# A helical minibinder against an ATP-grasp domain-containing protein

The starting design is a 63-residue, three-helix minibinder that sits against the C-terminal region of its target sequence. The target is an ATP-grasp domain-containing protein from Pseudomonadota, possibly represented here by a single domain.

Target sequence: MITKIPVVVVGGSANALGVLRSLPHCDLHLLCDSEQAPAWHSRWGQKHRSTDTKAPTVVDELMQLASRVSGGKPVLLLTEEKTVVQVSAARERLAPFYHFVFCDPAMLLALQSKSGFQQLANQVGAAIPQGRILTKLGDLALIEDLNYPCVFKPLEQNEAYGRRFKKAYKVGSAAEVASLYPAIAAVMPQMIVQEWLEGADSDIYFCLAYFDAQGKLVSSFTGRKIRSWPLQVGGTASCTAAPEAAAELTEKTVKFCQAIGYIGQMGMEFKYDAHRGGFYMIEPTVGRTDYQHEIATLAGNNVLAAMVDSLAGKPLVHAAAPQNTFSKKVVWYDEIADANALANGGSNVLFLDYQRVAAVWRWSDPTPGLMSLWRRLKRKLS

Starting binder: MKEKLLDIIKEIYEMAKEYLPGDKALEEMYEDGKELIRNSDDDQKELLAELQAILDMMKAQKR

Computed backbone of the complex, before any changes:
């Protein structure tokens, strides 16, 4: 009998579904708070019900679940940002029951906020779109060193502002901001000026990495979006591998993480801006998988299997390669989001010689897709 | 239009049955889906387009 590593995955969305489908060689358990979620219906994993995977009660549920898992101390994989917050806050209580690696609690919370990430990135000299907050006329000196164009917008919604001024301004200079701000400040002085990165949704890239407790890079994969949904502001609707950027973006991710002392799972989002001449770090995903994480597995680089082996203290026998291996031409797409992006003017670039793999629908695991279809029929016809 | 919707869900069902033979949940979903379509209003142009896209996607991924 082959002894399988026990793994507990928390969540229910297509994110968690992709995690289950990446680890069929493990003894899988899913903790999920909805029987309508696609991962609940996967052929992979024993299903366990949570009242709310994002509430503090998830900690007690995980402790109870660990007592029902055979085969040793399970690896814990998270797919939801608020669950990361709960687990991290209770890490001392959970460490006897689960294998996981998180950075310091303060660093984790800082990286989950825009301002905290910006501060950490600036401390280590990482390329990010710089921003400055204005609260008074004297603060106009703070925006002189920004690289224009920038977006100029209020820090928070304000009704009086909205009646008189644009939701956001694309500004070409500090002088342009200085011409607009006095009138704005009389109504709503709290504004942000932030460097505006040019480009399409397909100029967004991501590096999926795992650093062990000693800070060593164990696995990494680099990909790029094809389309977002909603356009310009949404998550990944479709994506593929990005071998053309893999060496550079892995190096930038490793340098950033090493400089701040980061350990654990890191998904770093980048945007390429040809006018500014490079890649800029946009947003980290910490302590959990990204929505599209399964693209790495599909492209022949099972970074999740490598992470699981490392966390369980096993040889890295299930990874296709340690870093940046791209052996299959695949497009991963969210069936609904990608169709919406295309219907609403998103880029229609097609990868015709690539295998297209849907996020939910899969012939090897068909029930999640069928249940989604049935719920759609009921919603539309009831 | 109901006839087209019924034809599409029948084709989806037949494809799924190859992978889930004898599955009681699949059989119940198909029977319930037929009943919902038969009892619905005829103006379901958006649903028809969505179901056709799903069927096309399923056919493209069959191996």
């Amino acid at each position: 009998m082959i002894t399988k590593i026990p793994v507990v995955v928390v969540g229910g969305s297509a994110n968690a579904l992709g995690v289950l489908r990446s680890l069929p060689h493990c003894d899988l358990h899913l903790l999920c708070d909805s029987e309508q979620a696609p991962a609940w219906h996967s052929r992979w994993g024993q299903k366990h019900r949570s009242t709310d995977t994002k509430a503090p009660t998830v900690v007690d549920e995980l402790m109870q679940l660990a007592s029902r898992v055979s085969g040793g101390k399970p690896v814990l994989l998270l797919t939801e940002e608020k669950t990361v917050v709960q687990v991290s806050a209770a890490r001392e209580r959970l460490a006897p029951f689960y294998h996981f690696v998180f950075c310091d609690p303060a660093m984790l919370l800082a990286l989950q906020s825009k301002s905290g990430f910006q501060q950490l990135a600036n401390q280590v000299g990482a390329a990010i779109p710089q921003g400055r907050i204005l609260t008074k006329l004297g603060d106009l000196a703070l925006i002189e060193d920004l690289n224009y164009p920038c977006v100029f917008k209020p820090l928070e919604q304000n009704e009086a502002y909205g009646r008189r001024f644009k939701k956001a301004y694309k500004v070409g200079s500090a002088a342009e901001v200085a011409s607009l701000y006095p009138a704005i400040a009389a109504v709503m002085p709290q504004m942000i000026v932030q460097e505006w990165l040019e480009g399409a949704d397909s100029d967004i890239y991501f590096c999926l990495a795992y650093f062990d407790a000693q800070g060593k890079l164990v696995s990494s994969f680099t990909g790029r979006k094809i389309r977002s949904w909603p356009l310009q502001v949404g998550g990944t609707a479709s994506c593929t591998a990005a071998p053309e950027a893999a060496a550079e973006l892995t190096e930038k991710t490793v340098k950033f993480c090493q400089a701040i002392g980061y350990i654990g799972q890191m998904g770093m989002e980048f945007k390429y801006d040809a006018h500014r001449g490079g890649f800029y770090m946009i947003e980290p995903t910490v302590g959990r998988t990204d929505y599209q994480h399964e693209i790495a597995t599909l492209a022949g680089n099972n970074v999740l299997a490598a992470m699981v082996d490392s966390l369980a203290g096993k040889p890295l026998v299930h990874a296709a390669a340690p870093q940046n291996t791209f052996s299959k031409k695949v497009v991963w797409y969210d069936e609904i989001a990608d169709a919406n992006a295309l219907a609403n003017g998103g880029s229609n670039v097609l990868f015709l010689d690539y295998q297209r793999v849907a996020a939910v629908w899969r012939w090897s695991d068909p029930t999640p897709g069928l249940m989604s279809l049935w719920r759609r029929l009921k919603r539309k016809l009831s | 239009m109901k006839e087209k919707l019924l034809d599409i869900i029948k084709e989806i069902y037949e494809m799924a049955k190859e992978y889930l033979p004898g599955d009681k949940a699949l059989e119940e979903m198909y029977e319930d889906g037929k009943e919902l379509i038969r009892n619905s209003d005829d103006d379901q142009k958006e649903l028809l387009a969505e179901l056709q896209a799903i069927l096309d996607m399923m056919k493209a991924q069959k191996r």

The interface is largely hydrophobic. At one end, binder M15, Y19, M57, M58 and K62 gather around a target loop carrying W361 and W363. The following helical stretch of the target presents P366, L370, M371, L373 and W374 to binder L20, A16, M29 and I12. At the far end, binder L36, Q44, L47 and L51 cover the area around target L377 and L381, while binder E50 forms salt bridges with target R376 and K380.

All structures and binding effects here are model predictions, not experimental findings. Each candidate is made from the incumbent, the best design so far, and compared with it.

## The tryptophan loop and the middle of helix 2

The first candidate carries M58R; relative to the starting design, predicted binding deteriorates sharply. In binder helix 3, M58 lies against target W361 and W363 and makes a backbone hydrogen bond to W363. With arginine there, the binder cannot be placed reliably. Methionine's flexible, polarizable side chain suits aromatic rings, whereas a charged group is probably costly to bury among them. The change is dropped.

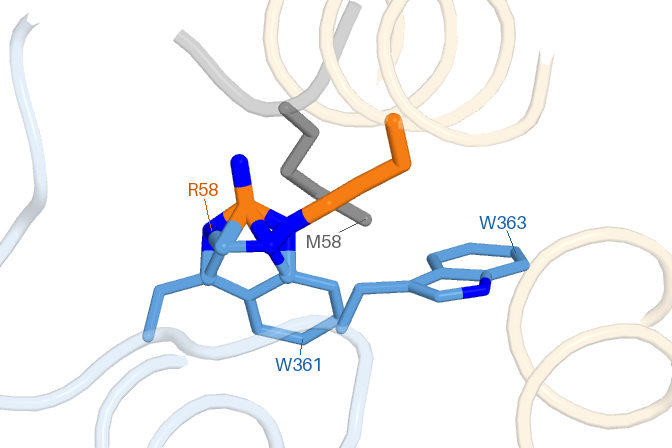
Binder change M58R beside target W361 and W363, with the old side chain gray, the new one orange and the target's residues blue. Dashes in these pictures mark polar contacts in a single prediction; some don't hold up in repeat predictions, and the text doesn't count them.

If G33S/A60E is made, the binder is predicted to bind better. In helix 2, G33 only grazes target L377, and serine extends that light contact to W374. In helix 3, A60 has no lasting partner, while glutamate comes just within reach of target R356. A closer fit and charge attraction are both plausible, but their contributions cannot be separated. This candidate becomes the incumbent.

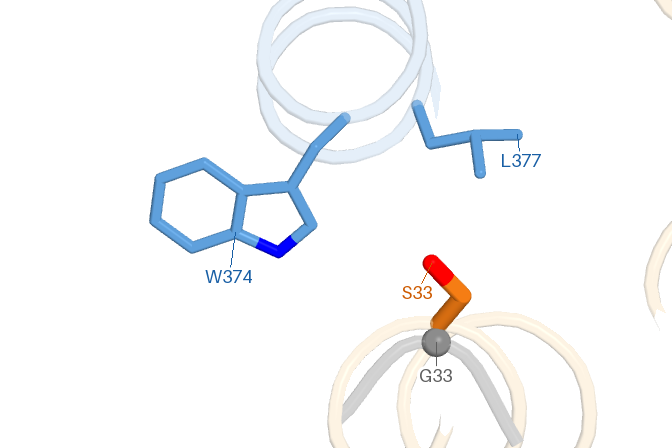
Binder change G33S beside target W374 and L377.

The model suggests that M58R, made on this new incumbent, leaves affinity far lower than before. Arginine still lies against target W363, but loses W361 and the backbone hydrogen bond. Other contacts rearrange: binder I54 reaches target W361, and binder L36 replaces L51 against target L377. These adjustments apparently cannot make up for the methionine, and the incumbent stays.

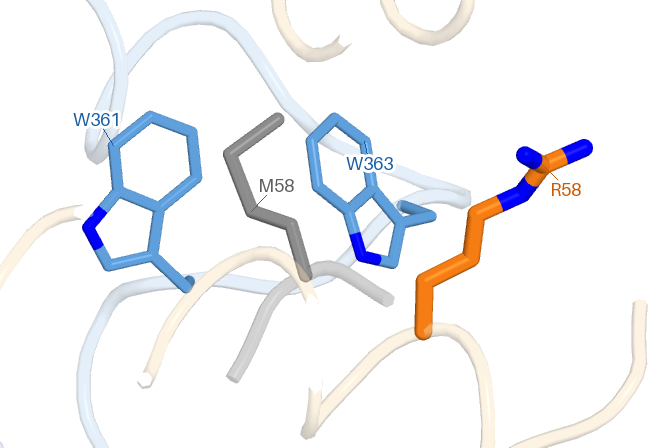
Binder change M58R with target W361 and W363.

## The rim and beyond

The next candidate carries A53R; relative to the incumbent, predicted binding improves. Alanine at this helix 3 position makes no persistent contact, whereas the longer arginine brushes target E335 and A339. Binder Q61 also settles against target W361. A positive charge near E335 may help, although the contact is light and no salt bridge appears. A53R is carried forward.

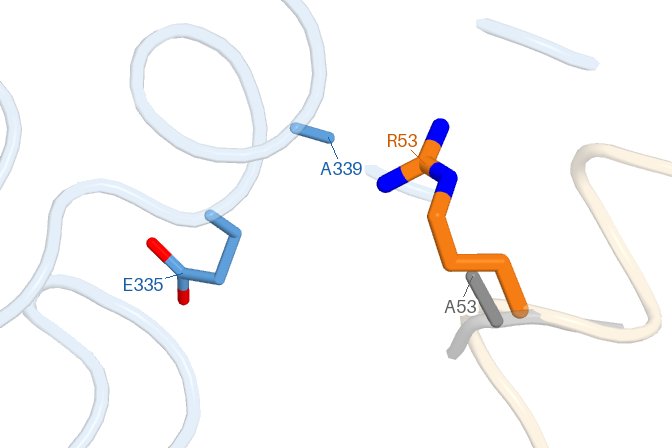
Binder change A53R beside target E335 and A339.

If E3Q is made, the binder is expected to bind about equally well. Neither glutamate nor glutamine at this helix 1 position engages the target, which may be why removing the charge matters little. Elsewhere, binder M57 gains contact with target Y333, and binder Q61 leaves target W361. The incumbent keeps E3.

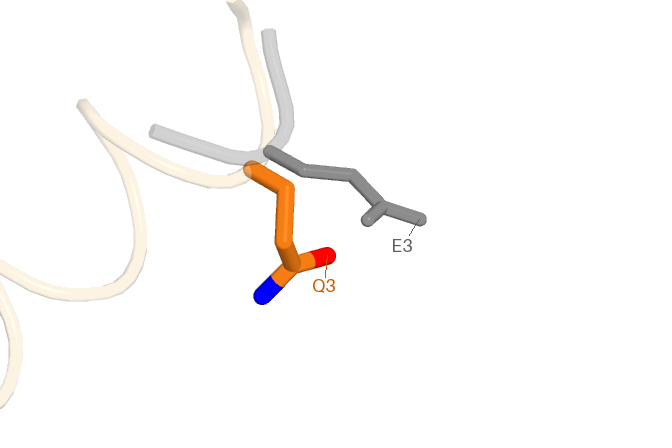
Binder change E3Q, with no target residue near enough to draw.

## The two ends of helix 3

The model suggests that S40V/M58P leaves affinity lower than before. In the binder loop preceding helix 3, valine rests more fully on target L381 than serine does. Proline at 58, however, gives up target W361 and the backbone hydrogen bond, and only skims Q355, R356 and W363. The whole binder shifts, and its I12 loses target L373. Proline is short and disrupts helices, making it the likelier cause, but neither change is tested alone. Both are discarded.

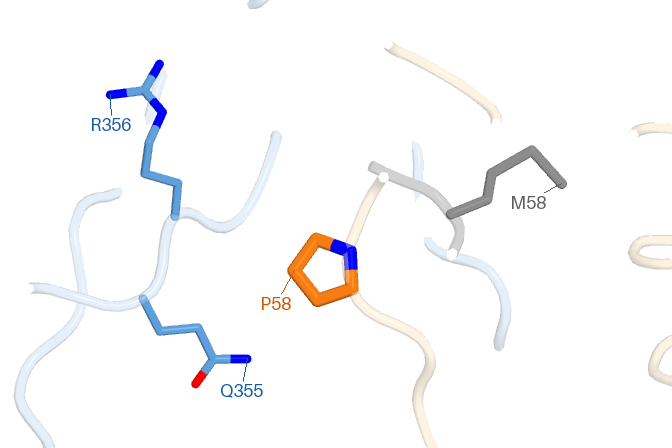
Binder change M58P near target Q355 and R356, with the old binder laid onto the new pose.

M58R returns, now alongside R53; relative to the incumbent, modelled binding deteriorates greatly. Methionine's contacts with target W361 and W363 give way to a complex with no dependable arrangement. The gains made elsewhere do not seem to lessen the need for M58, which stays.

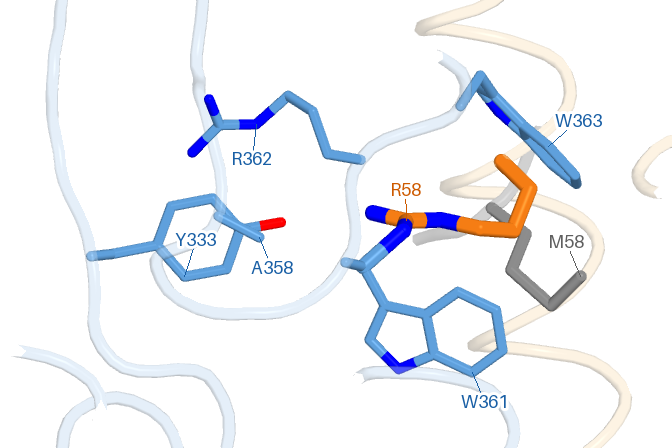
Binder change M58R among target Y333, A358, W361, R362 and W363.

If L47I is made, the binder is predicted to bind worse. Near the start of helix 3, L47 lies against target L377 and L381. Isoleucine keeps L377 but trades L381 for K380. The two side chains are equal in size and similarly hydrophobic, so shape probably matters: branching nearer the backbone may fit the target leucines less well. Leucine is retained.

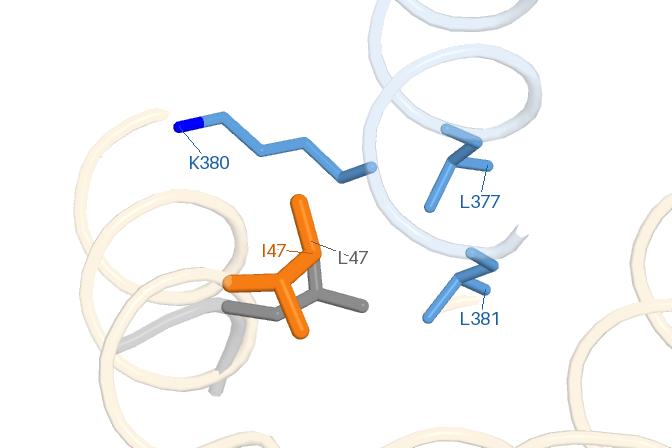
Binder change L47I beside target L377, K380 and L381.

The model suggests that L47H leaves affinity much lower than before. Where leucine nestles against target L377 and L381, histidine yields no trustworthy placement of the binder. A flat, polar ring is presumably a poorer match for this aliphatic patch than even isoleucine. The incumbent is unchanged.

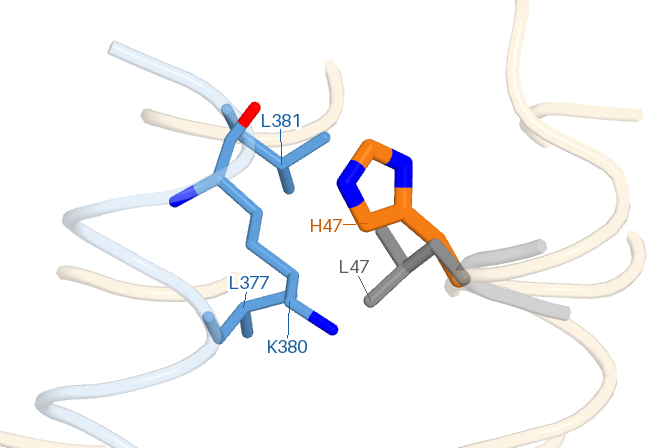
Binder change L47H beside target L377, K380 and L381.

## The target's helical face and its flanking loop

The following candidate carries A25L; relative to the incumbent, computed binding improves. Alanine in helix 2 makes no stable contact, but leucine reaches target M371. Along the same helix, binder E28 now rests against target W374, binder D32 hydrogen-bonds to that tryptophan, and binder L36 meets target L377. Meanwhile, binder Q61 loses its contacts with target Y333, R356 and W361. The larger hydrophobic side chain may help seat helix 2, outweighing those losses. A25L joins the incumbent.

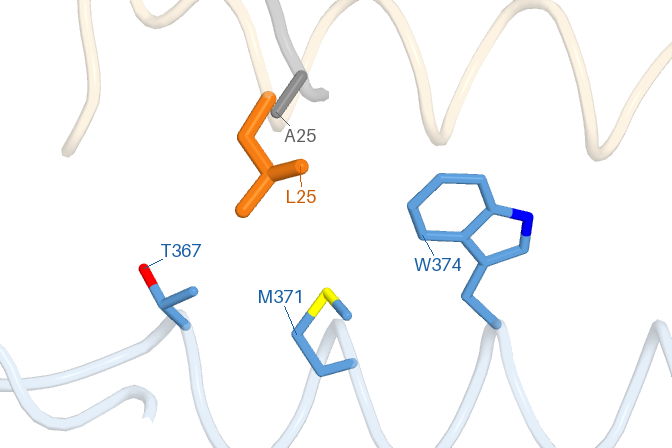
Binder change A25L beside target T367, M371 and W374.

If S40A/M58R is made, the binder is expected to bind far worse. Alanine at 40 preserves serine's contact with target L381, while arginine again keeps W363 but loses W361 and the backbone hydrogen bond. In helix 1, binder I12 and A16 also part from target L373 and L370, respectively. The result resembles M58R alone and says little about S40A. Neither is kept.

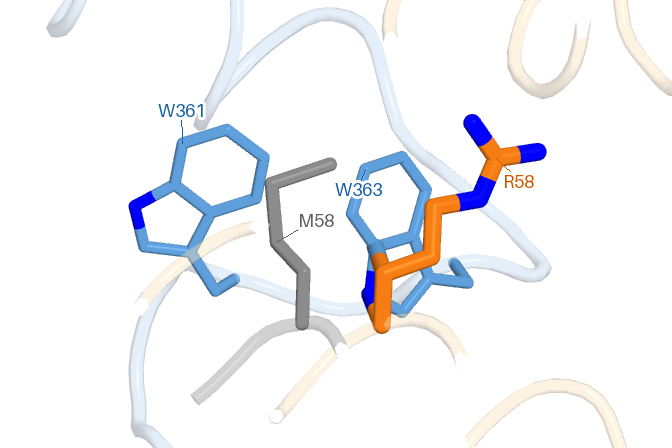
Binder change M58R beside target W361 and W363.

The model suggests that A16L/E28N/L47I leaves affinity far lower than before. Leucine at 16 meets target W361 in place of alanine's partner, L370. Asparagine at 28 has only a glancing contact with target W374, and binder D32 loses its hydrogen bond to that ring. Isoleucine at 47 again exchanges target L381 for K380. The drop is larger than for L47I on an earlier incumbent, so crowding at 16 or a looser hold on W374 may contribute, though neither is isolated. All three changes are dropped.

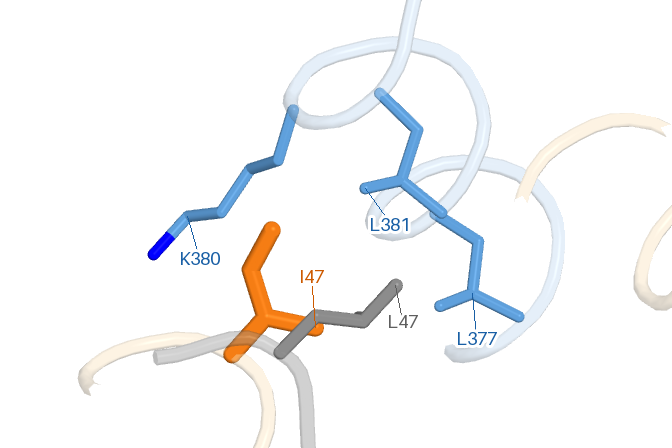
Binder change L47I with target L377, K380 and L381.

Another candidate carries M58R/K62F; relative to the incumbent, predicted binding deteriorates. Arginine retains only its contact with target W363, without the hydrogen bond. In the binder's tail, phenylalanine fails to keep lysine's contact with W363, so an aromatic residue near a tryptophan does not guarantee stacking. Binder I12 and L51 also lose target L373 and L377, respectively. The contacts do not explain why the decline is milder than in other M58R candidates. The incumbent stands.

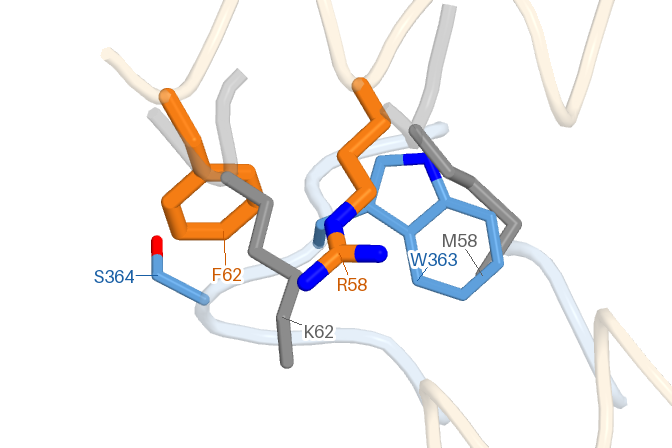
Binder changes M58R/K62F near target W363 and S364, with the old binder laid onto the new pose.

## Along helix 1

If L5M/K10D/I12M is made, the binder is predicted to bind better. Positions 5 and 10 have no sustained target contact before or after, and methionine at 12 takes over isoleucine's place against target L373. Binder Q61 regains its hydrogen bond to target Y333, while binder L51 loses target L377. Flexible methionine may fit L373 more comfortably, but the other changes could act through the binder's fold or charge, so the credit belongs to the set. All three are kept.

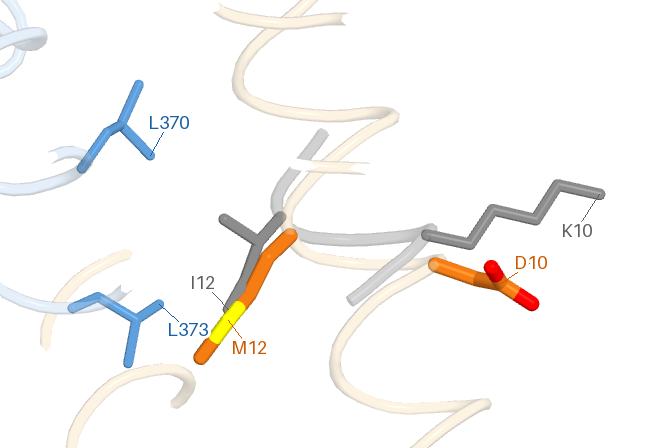
Binder changes K10D/I12M, with target L370 and L373.

## The interface as a whole

The best design combines L5M/K10D/I12M/A25L/G33S/A53R/A60E. Its predicted binding is far better than that of the starting design, and its interface is modelled with confidence.

Final binder: MKEKMLDIIDEMYEMAKEYLPGDKLLEEMYEDSKELIRNSDDDQKELLAELQRILDMMKEQKR

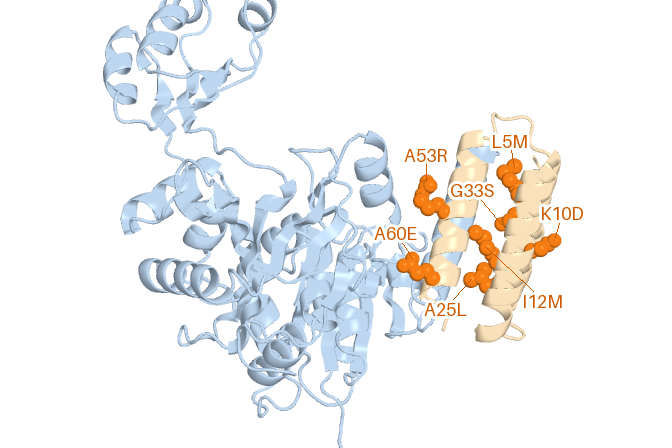
The final complex, with the target pale blue, the binder pale orange and side chains that differ from the start as orange spheres.

The predictions favor a binder with well-fitted hydrophobic side chains at both ends of helix 3: methionine at 58 against target W361 and W363, and leucine at 47 against target L377 and L381. Binder M15, Y19, M57 and K62 complete the cover of the tryptophan loop.

Between these ends, the predictions favor leucine over alanine at binder position 25, where it reaches target M371. The best design also places M12 against target L373, a small A16 against target L370, and E28, M29 and D32 around target W374, although none of these is tested alone. At the rim, complementary charges appear useful: binder R53 is favored near target E335, and binder E60, introduced together with S33, ends up in a salt bridge with target R356.

The changes to avoid, on these predictions, are arginine at binder position 58 and histidine or even isoleucine at 47. Proline at 58, leucine at 16, asparagine at 28 and phenylalanine at 62 also deserve caution, since each loses or loosens a contact, though only within a combination of changes.